# Lab notebook: a helical minibinder on the sheet face of a germin-like protein

The target is a germin-like protein from flowering plants (Mesangiospermae); the sequence used may be one domain of it. Germin-like proteins belong to the cupin superfamily, whose members are built around a β-barrel.

Target sequence: MRPLVNSPPPTNFTVTKATMAEFPALNGQSVSYAVLEYPAGSVNPPHTHPRAAELLFLTYGILEVGFLDTTNKLFTRRLQAGDMFVFPKGLVHYQFNCAENDSAIAVSAFGSAAAGTVSVPSTVFATNIDDDVLAKSFKTDVDTIQKLKAGFQPKA

The binder is a 64-residue helical minibinder.

Starting binder sequence: SVALKFLIYLAAAAASFRSEGFSNKERRDFFRKQLKRFIKNPEDPENLKDFAKDFKELIKKKNS

The chemical problem was a mixed surface. The target offers greasy and aromatic side chains on its strands (Y33, V35, F57, V107), with polar and charged groups close by (T16, K17, E37, T59, Q80, D102). A binder has to cover the first kind without stranding the second. The starting design laid two helices across this face. On helix 1, A3, L7, L10 and A11 met the target's Y33, V107, F57 and T59, while R18 reached Q80 and A81. On helix 2, F31, L35, F38 and I39 supplied more greasy contact, and R28 and R32 formed salt bridges with the target's D102 and E37.

Structures and outcomes alike were computed: models of each interface were generated and then scored, and nothing was measured at the bench. Each variant below was compared with the running best, which at first was the starting design.

## The strand pocket and the helix 1 arginine

The first edit was I39->A, on helix 2. I39 packed against the target's T16, K17, A18, Y33, A34 and V35, a broad footprint for one side chain. Following I39->A, predicted binding to the target was reduced, and the running best stayed as it was. A39 kept only T16. The likely reason is size: alanine's single methyl group is too small to fill the space isoleucine had occupied.

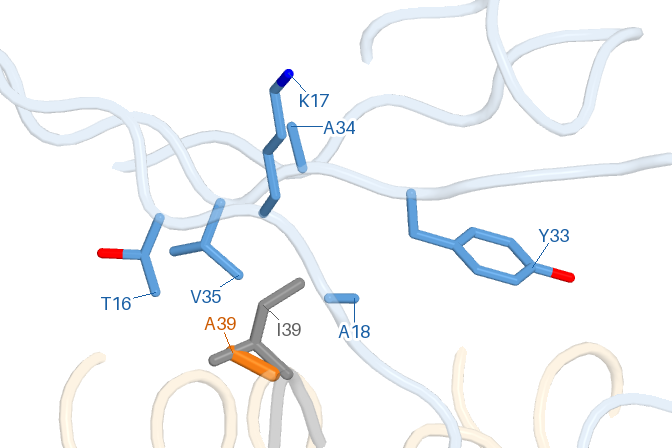
Close-up of I39->A, with the old side chain in gray, the new one in orange and the target's T16, K17, A18, Y33, A34 and V35 in blue. These views use one predicted model apiece and draw its polar contacts as dashes; some don't hold up in repeat predictions, and the text doesn't count them.

Next came R18->M, on helix 1. R18 packed on the target's Q80, and its side chain hydrogen-bonded to the backbone of A81. Carrying R18->M, the binder was, in relation to the running best, predicted to be badly impaired in binding, so R18 was kept. The model gave no trustworthy placement for M18, so its contacts can't be read. Methionine is long but uncharged and a poor hydrogen-bonding partner, so the loss of arginine's polar role is a plausible cause.

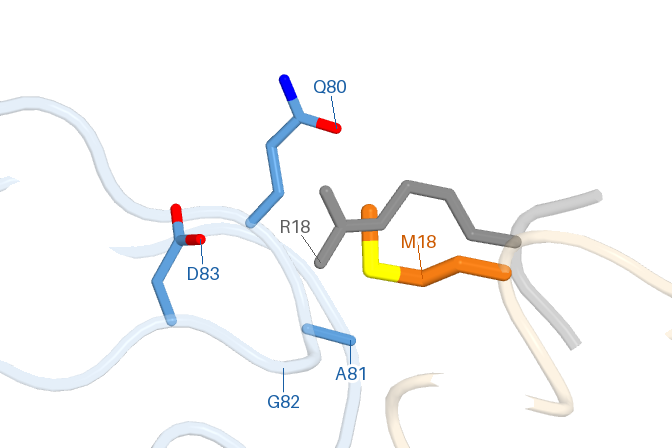
Close-up of R18->M, with the target's Q80, A81, G82 and D83.

The same position was then tried as R18->Y, replacing the same contacts with Q80 and the A81 backbone. My read on R18->Y: probably a large loss in affinity, going by the prediction. The running best did not change. Y18 still hydrogen-bonded to the backbone of A81 but no longer packed on Q80. That one bond was evidently not enough in the model; the missing positive charge may matter too, though the contacts don't settle it.

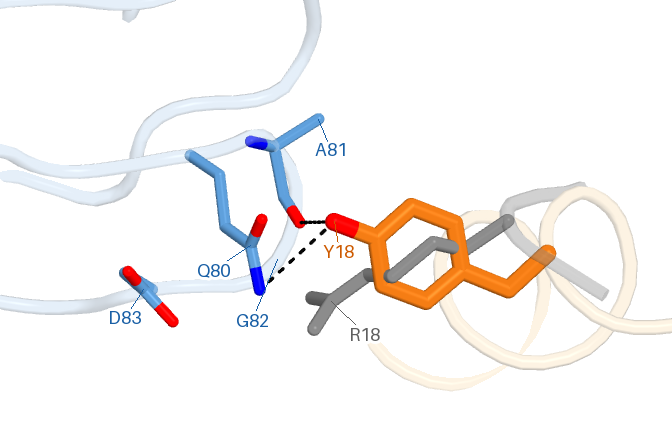
Close-up of R18->Y, with the target's Q80, A81, G82 and D83.

Attention moved back to helix 2 with F38->V. F38 packed on the target's Y33 and V107. Once the F38->V variant was adopted, the binder was predicted to hold the target far more loosely, and F38 stayed. V38 had no reliable modelled pose, so there were no new contacts to interpret. Valine is smaller and has no aromatic ring, which probably left the area around Y33 and V107 poorly covered.

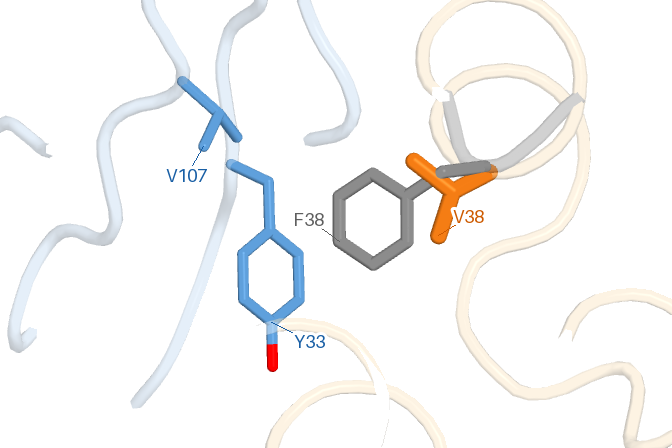
Close-up of F38->V, laid onto the earlier design's pose, with the target's Y33 and V107.

F38->L followed, at the same spot against Y33 and V107. Quick pass on F38->L: it seemed to hurt binding severely, by prediction, and the running best was retained. Again the modelled interface was too uncertain to read. Leucine is greasy and larger than valine, so greasiness alone did not seem to suffice; the flat aromatic ring is the feature both replacements lacked.

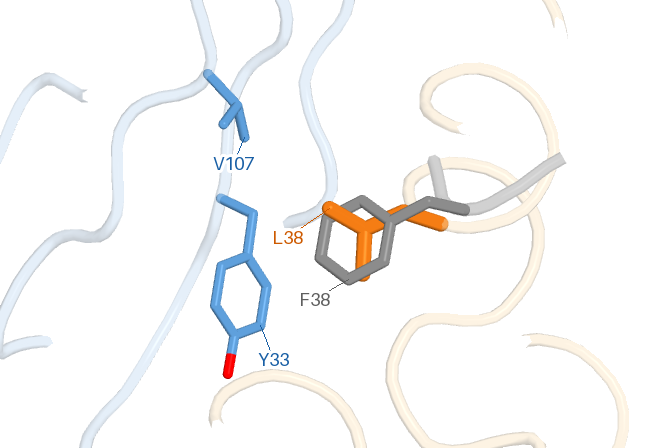
Close-up of F38->L, with the target's Y33 and V107.

## Helix 3, and the helix 1 face over F57

K53->V tested helix 3. K53 made no steady contact with the target. Engineered into the running best, K53->V was predicted to preserve binding to the target, and the edit was not carried forward. V53 made no steady contact either. With nothing touched before or after, a change from charged to greasy had little to act on.

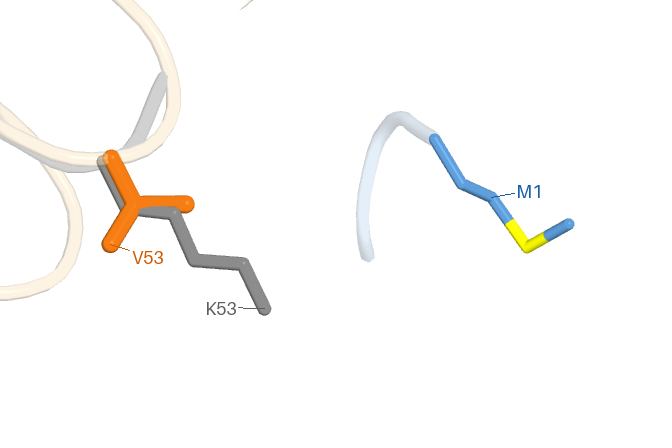
Close-up of K53->V, with the target's M1.

K53->Q replaced the same non-contacting lysine with a neutral polar side chain. Following K53->Q, predicted binding was essentially unaltered, and K53 remained in the running best. Q53 also stayed clear of the target. Removing the charge made no clear difference here, as expected for a residue outside the interface.

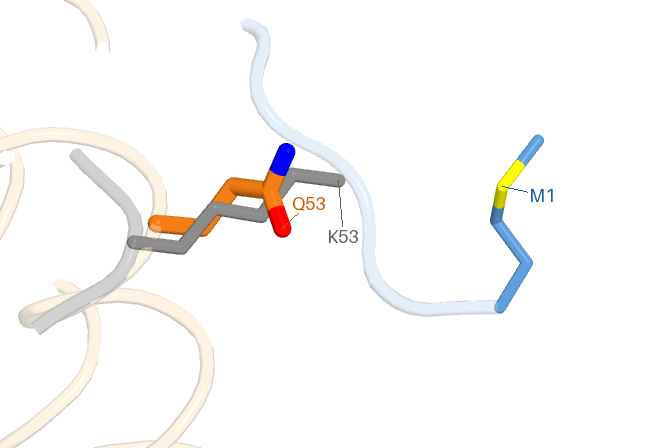
Close-up of K53->Q, with the target's M1.

A11->M returned to helix 1. A11 was a small residue packed on the target's F57. Carrying A11->M, the binder was, in relation to the running best, predicted to be plainly improved in binding, so M11 was carried forward. M11 kept F57 and added G82. Nearby, A14 gained packing on T59 and R18 on A81, while L10 gave up F57. The longer, greasy side chain probably covered more of the target than alanine could.

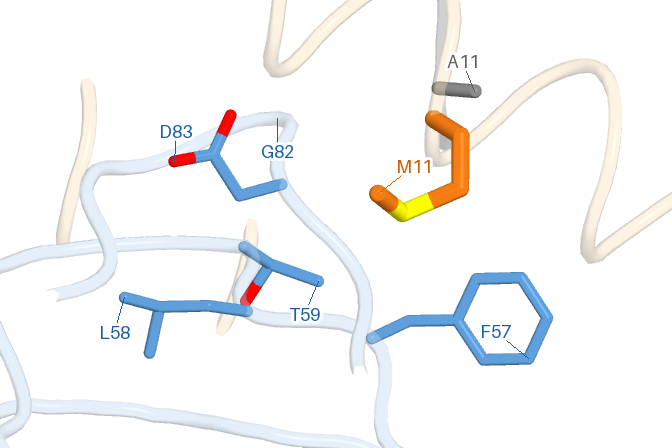
Close-up of A11->M, with the target's F57, L58, T59, G82 and D83.

## The edge of helix 2 and its greasy core

With M11 in place, K33->L was tried on helix 2. In this running best, K33 had no steady contact with the target. My read on K33->L: probably no real difference in predicted affinity, and K33 was kept. L33 did pack on the target's R2 and L4. Those added contacts evidently brought little in the model, and the contacts themselves don't say why.

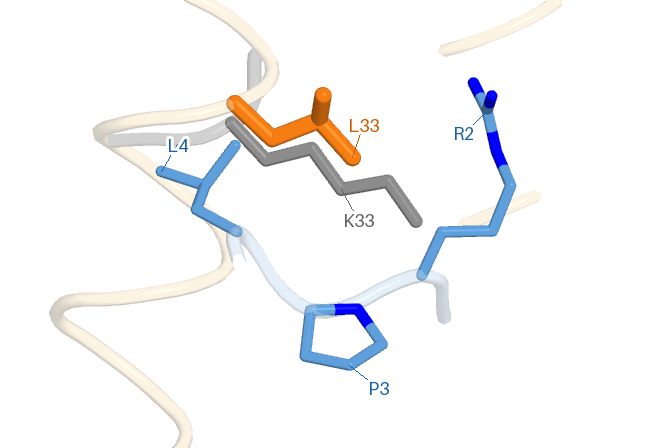
Close-up of K33->L, with the target's R2, P3 and L4.

F31->D changed a helix 2 residue that packed on the target's T59. Once the F31->D variant was adopted, the binder was predicted to grip the target much more loosely, and the running best kept F31. D31 made only marginal contact with T59 and Y60, and F38 lost its packing on V107. Aspartate is shorter and negatively charged, so it probably could not replace the greasy cover of a phenylalanine ring.

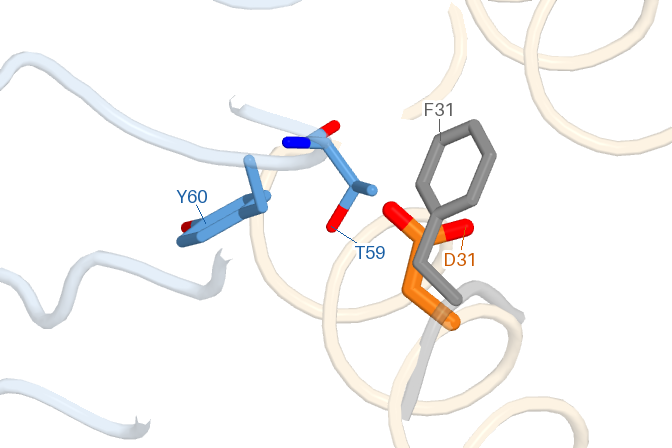
Close-up of F31->D, with the target's T59 and Y60.

I39->A was then repeated, now alongside M11. I39 still covered T16, K17, A18, Y33, A34 and V35. Quick pass on I39->A in this background: it seemed to hurt binding, again by prediction, and I39 stayed. A39 held only T16. M11 also lost G82, A14 lost T59 and R18 lost Q80. The size argument from the first attempt still fits, and the longer side chain at position 11 did not make up for the shortfall.

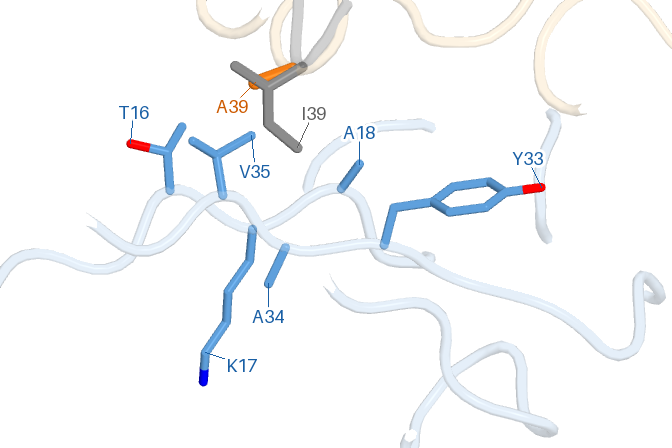
Close-up of I39->A in the M11 background, with the target's T16, K17, A18, Y33, A34 and V35.

L7->K altered the middle of the helix 1 face, where L7 packed on the target's Y33 and V107. Engineered into the running best, L7->K was predicted to loosen binding to the target greatly, so L7 was retained. K7 left both partners and only grazed L55 and A109. L10 picked up F57, but M11 lost G82, A14 lost T59 and R18 lost Q80. A positive charge is costly to bury among greasy groups, which is the likely problem.

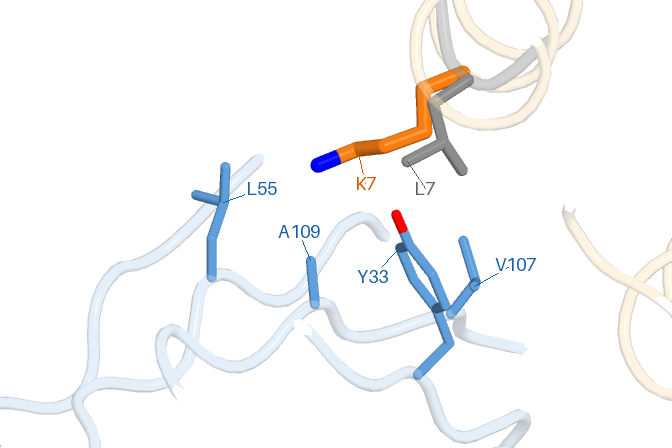
Close-up of L7->K, with the target's Y33, L55, V107 and A109.

I39->M asked whether a different greasy shape could serve against the same six target residues. Following I39->M, predicted binding was sharply reduced, and I39 stayed in the running best. M39 touched all six, T16 through V35, just as isoleucine had, while F38 lost V107. The contact list alone doesn't explain so large a drop. Methionine is longer and more flexible, so a poorer fit in the same space is possible.

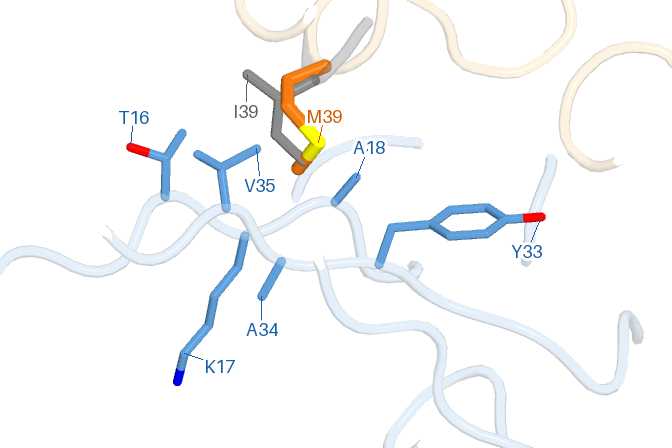
Close-up of I39->M, with the target's T16, K17, A18, Y33, A34 and V35.

K36->L came next on helix 2. K36 made a hydrogen bond to the target's S7. Carrying K36->L, the binder was, in relation to the running best, predicted to be plainly improved in binding, and L36 joined M11 in the running best. The hydrogen bond was gone, and L36 made only slight contact with E37. Its neighbor L35 gained packing on T59, which may be part of the benefit, but the contacts don't fully account for it.

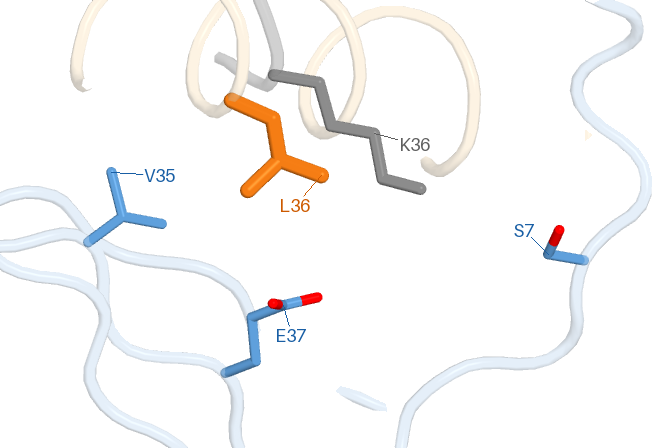
Close-up of K36->L, with the target's S7, V35 and E37.

## Isoleucine, arginine and the neighboring positions

I39->V trimmed the same helix 2 side chain by one carbon, in the background of M11 and L36. I39 again covered T16, K17, A18, Y33, A34 and V35. My read on I39->V: probably a loss in affinity, as predicted, so I39 was kept. V39 held T16, K17, A18 and V35 but lost Y33 and A34. L10 gained F57 and R37 gained R2, while L7 lost Y33, M11 lost G82 and A14 lost T59. Valine's smaller size probably left part of the pocket less well filled.

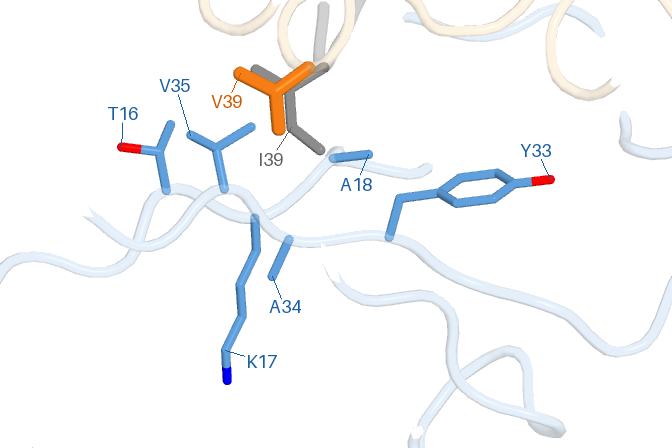
Close-up of I39->V, with the target's T16, K17, A18, Y33, A34 and V35.

R18->V went back to the helix 1 arginine, which now packed on Q80 and A81 and still hydrogen-bonded through its side chain to the A81 backbone. Once the R18->V variant was adopted, the binder was predicted to bind the target far more loosely, and R18 remained. No dependable pose emerged for V18. Valine is short and cannot hydrogen-bond through its side chain, so it likely replaced neither the reach nor the polarity of arginine.

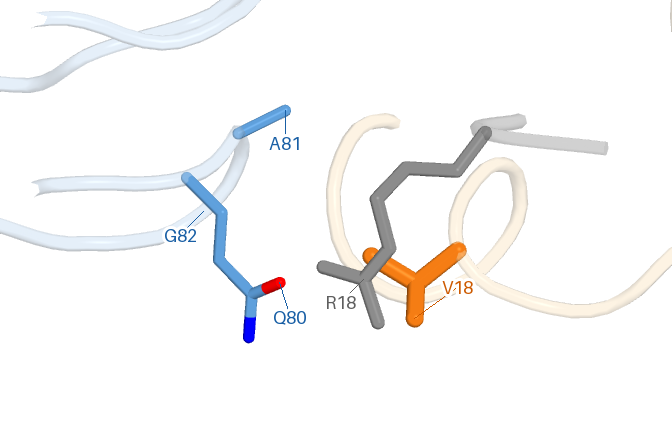
Close-up of R18->V, with the target's Q80, A81 and G82.

K33->T revisited the helix 2 lysine that lacked steady target contact. Quick pass on K33->T: it seemed binding-neutral in the prediction, and the running best was unchanged. T33 packed on the target's L4. R37 gained packing on R2 and a side-chain hydrogen bond to its backbone, and the backbone of E46 also hydrogen-bonded to R2. As with leucine here, extra contacts near the target's first residues did not translate into a clear predicted gain.

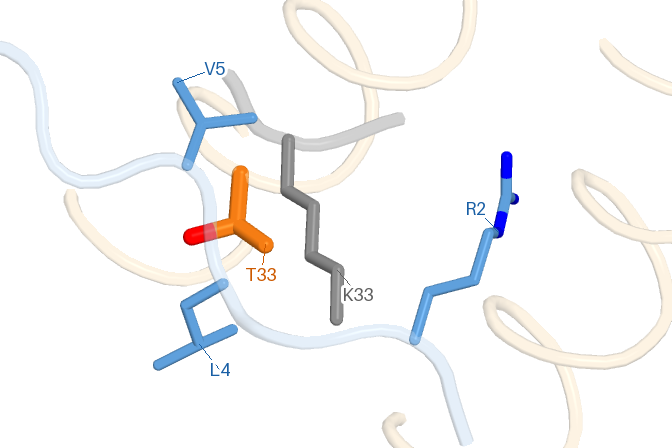
Close-up of K33->T, with the target's R2, L4 and V5.

L10->Y placed an aromatic, polar-tipped side chain on helix 1, where L10 packed on the target's T59. Engineered into the running best, L10->Y was predicted to loosen binding to the target severely, and L10 was kept. Y10 packed on F57 and T59 and hydrogen-bonded to T59, and A14 gained F57. But M11 lost G82, and both F31 and L35 lost T59. The bulkier ring probably disturbed its neighbors' packing, costing more than its own contacts returned.

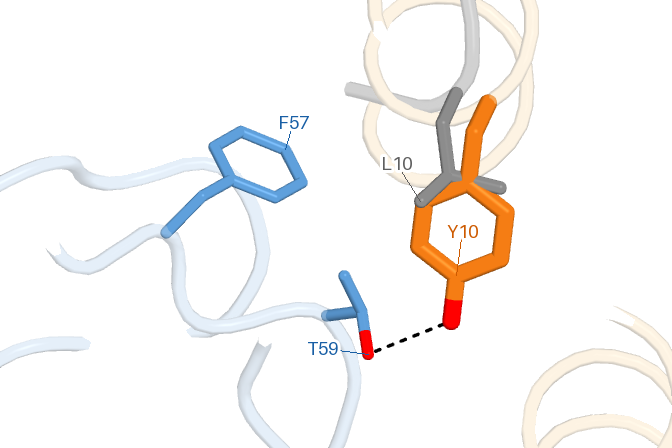
Close-up of L10->Y, with the target's F57 and T59.

## The resulting interface

The overall best design was the starting binder with A11->M and K36->L. It was predicted to bind far better than the start, with a confidently modelled interface.

Final binder sequence: SVALKFLIYLMAAAASFRSEGFSNKERRDFFRKQLLRFIKNPEDPENLKDFAKDFKELIKKKNS

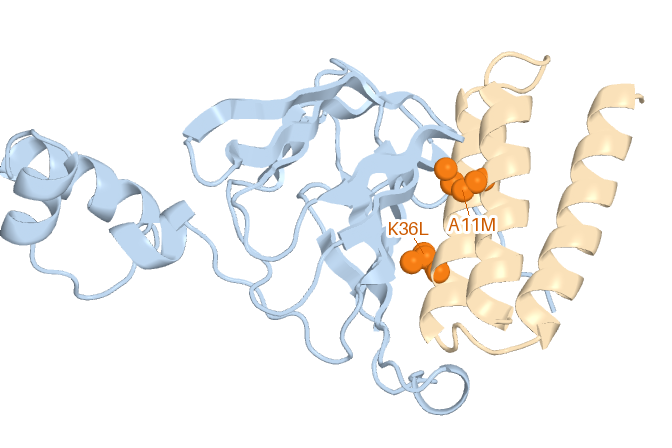
The whole final complex, with the target in pale blue, the binder in pale orange and the side chains that differ from the start as orange spheres.

## What this target wants from a binder

The predictions favor a well-fitted greasy core. Binder position 39 should stay isoleucine against the target's T16-to-A18 stretch and Y33-to-V35: alanine and valine were predicted to be worse, and methionine much worse despite touching the same residues. Position 38 favors phenylalanine over valine or leucine against Y33 and V107. Position 7 needs a greasy side chain there rather than a lysine, and position 31 favors phenylalanine over aspartate near T59.

Around F57 and T59, fit matters as much as reach. Methionine at position 11 was favored over alanine, and leucine at position 10 over tyrosine, even though tyrosine added contacts of its own. At position 36, leucine was favored over lysine, for reasons only partly visible in the contacts.

Polar anchoring matters at the edge. Position 18 favors arginine near Q80 and A81; methionine, tyrosine and valine were all predicted to be far worse, and tyrosine's hydrogen bond did not rescue it. The final model also keeps salt bridges from R28 to the target's D102 and from R32 to E37. These suit the acidic partners, but neither arginine was varied, so their importance is untested even by prediction.

Positions 33 and 53 tolerated the changes tried and offer little leverage on binding. What the predictions advise against is burying charge in the greasy center, shrinking or reshaping the side chains that fill it, and judging an edit by its number of contacts alone.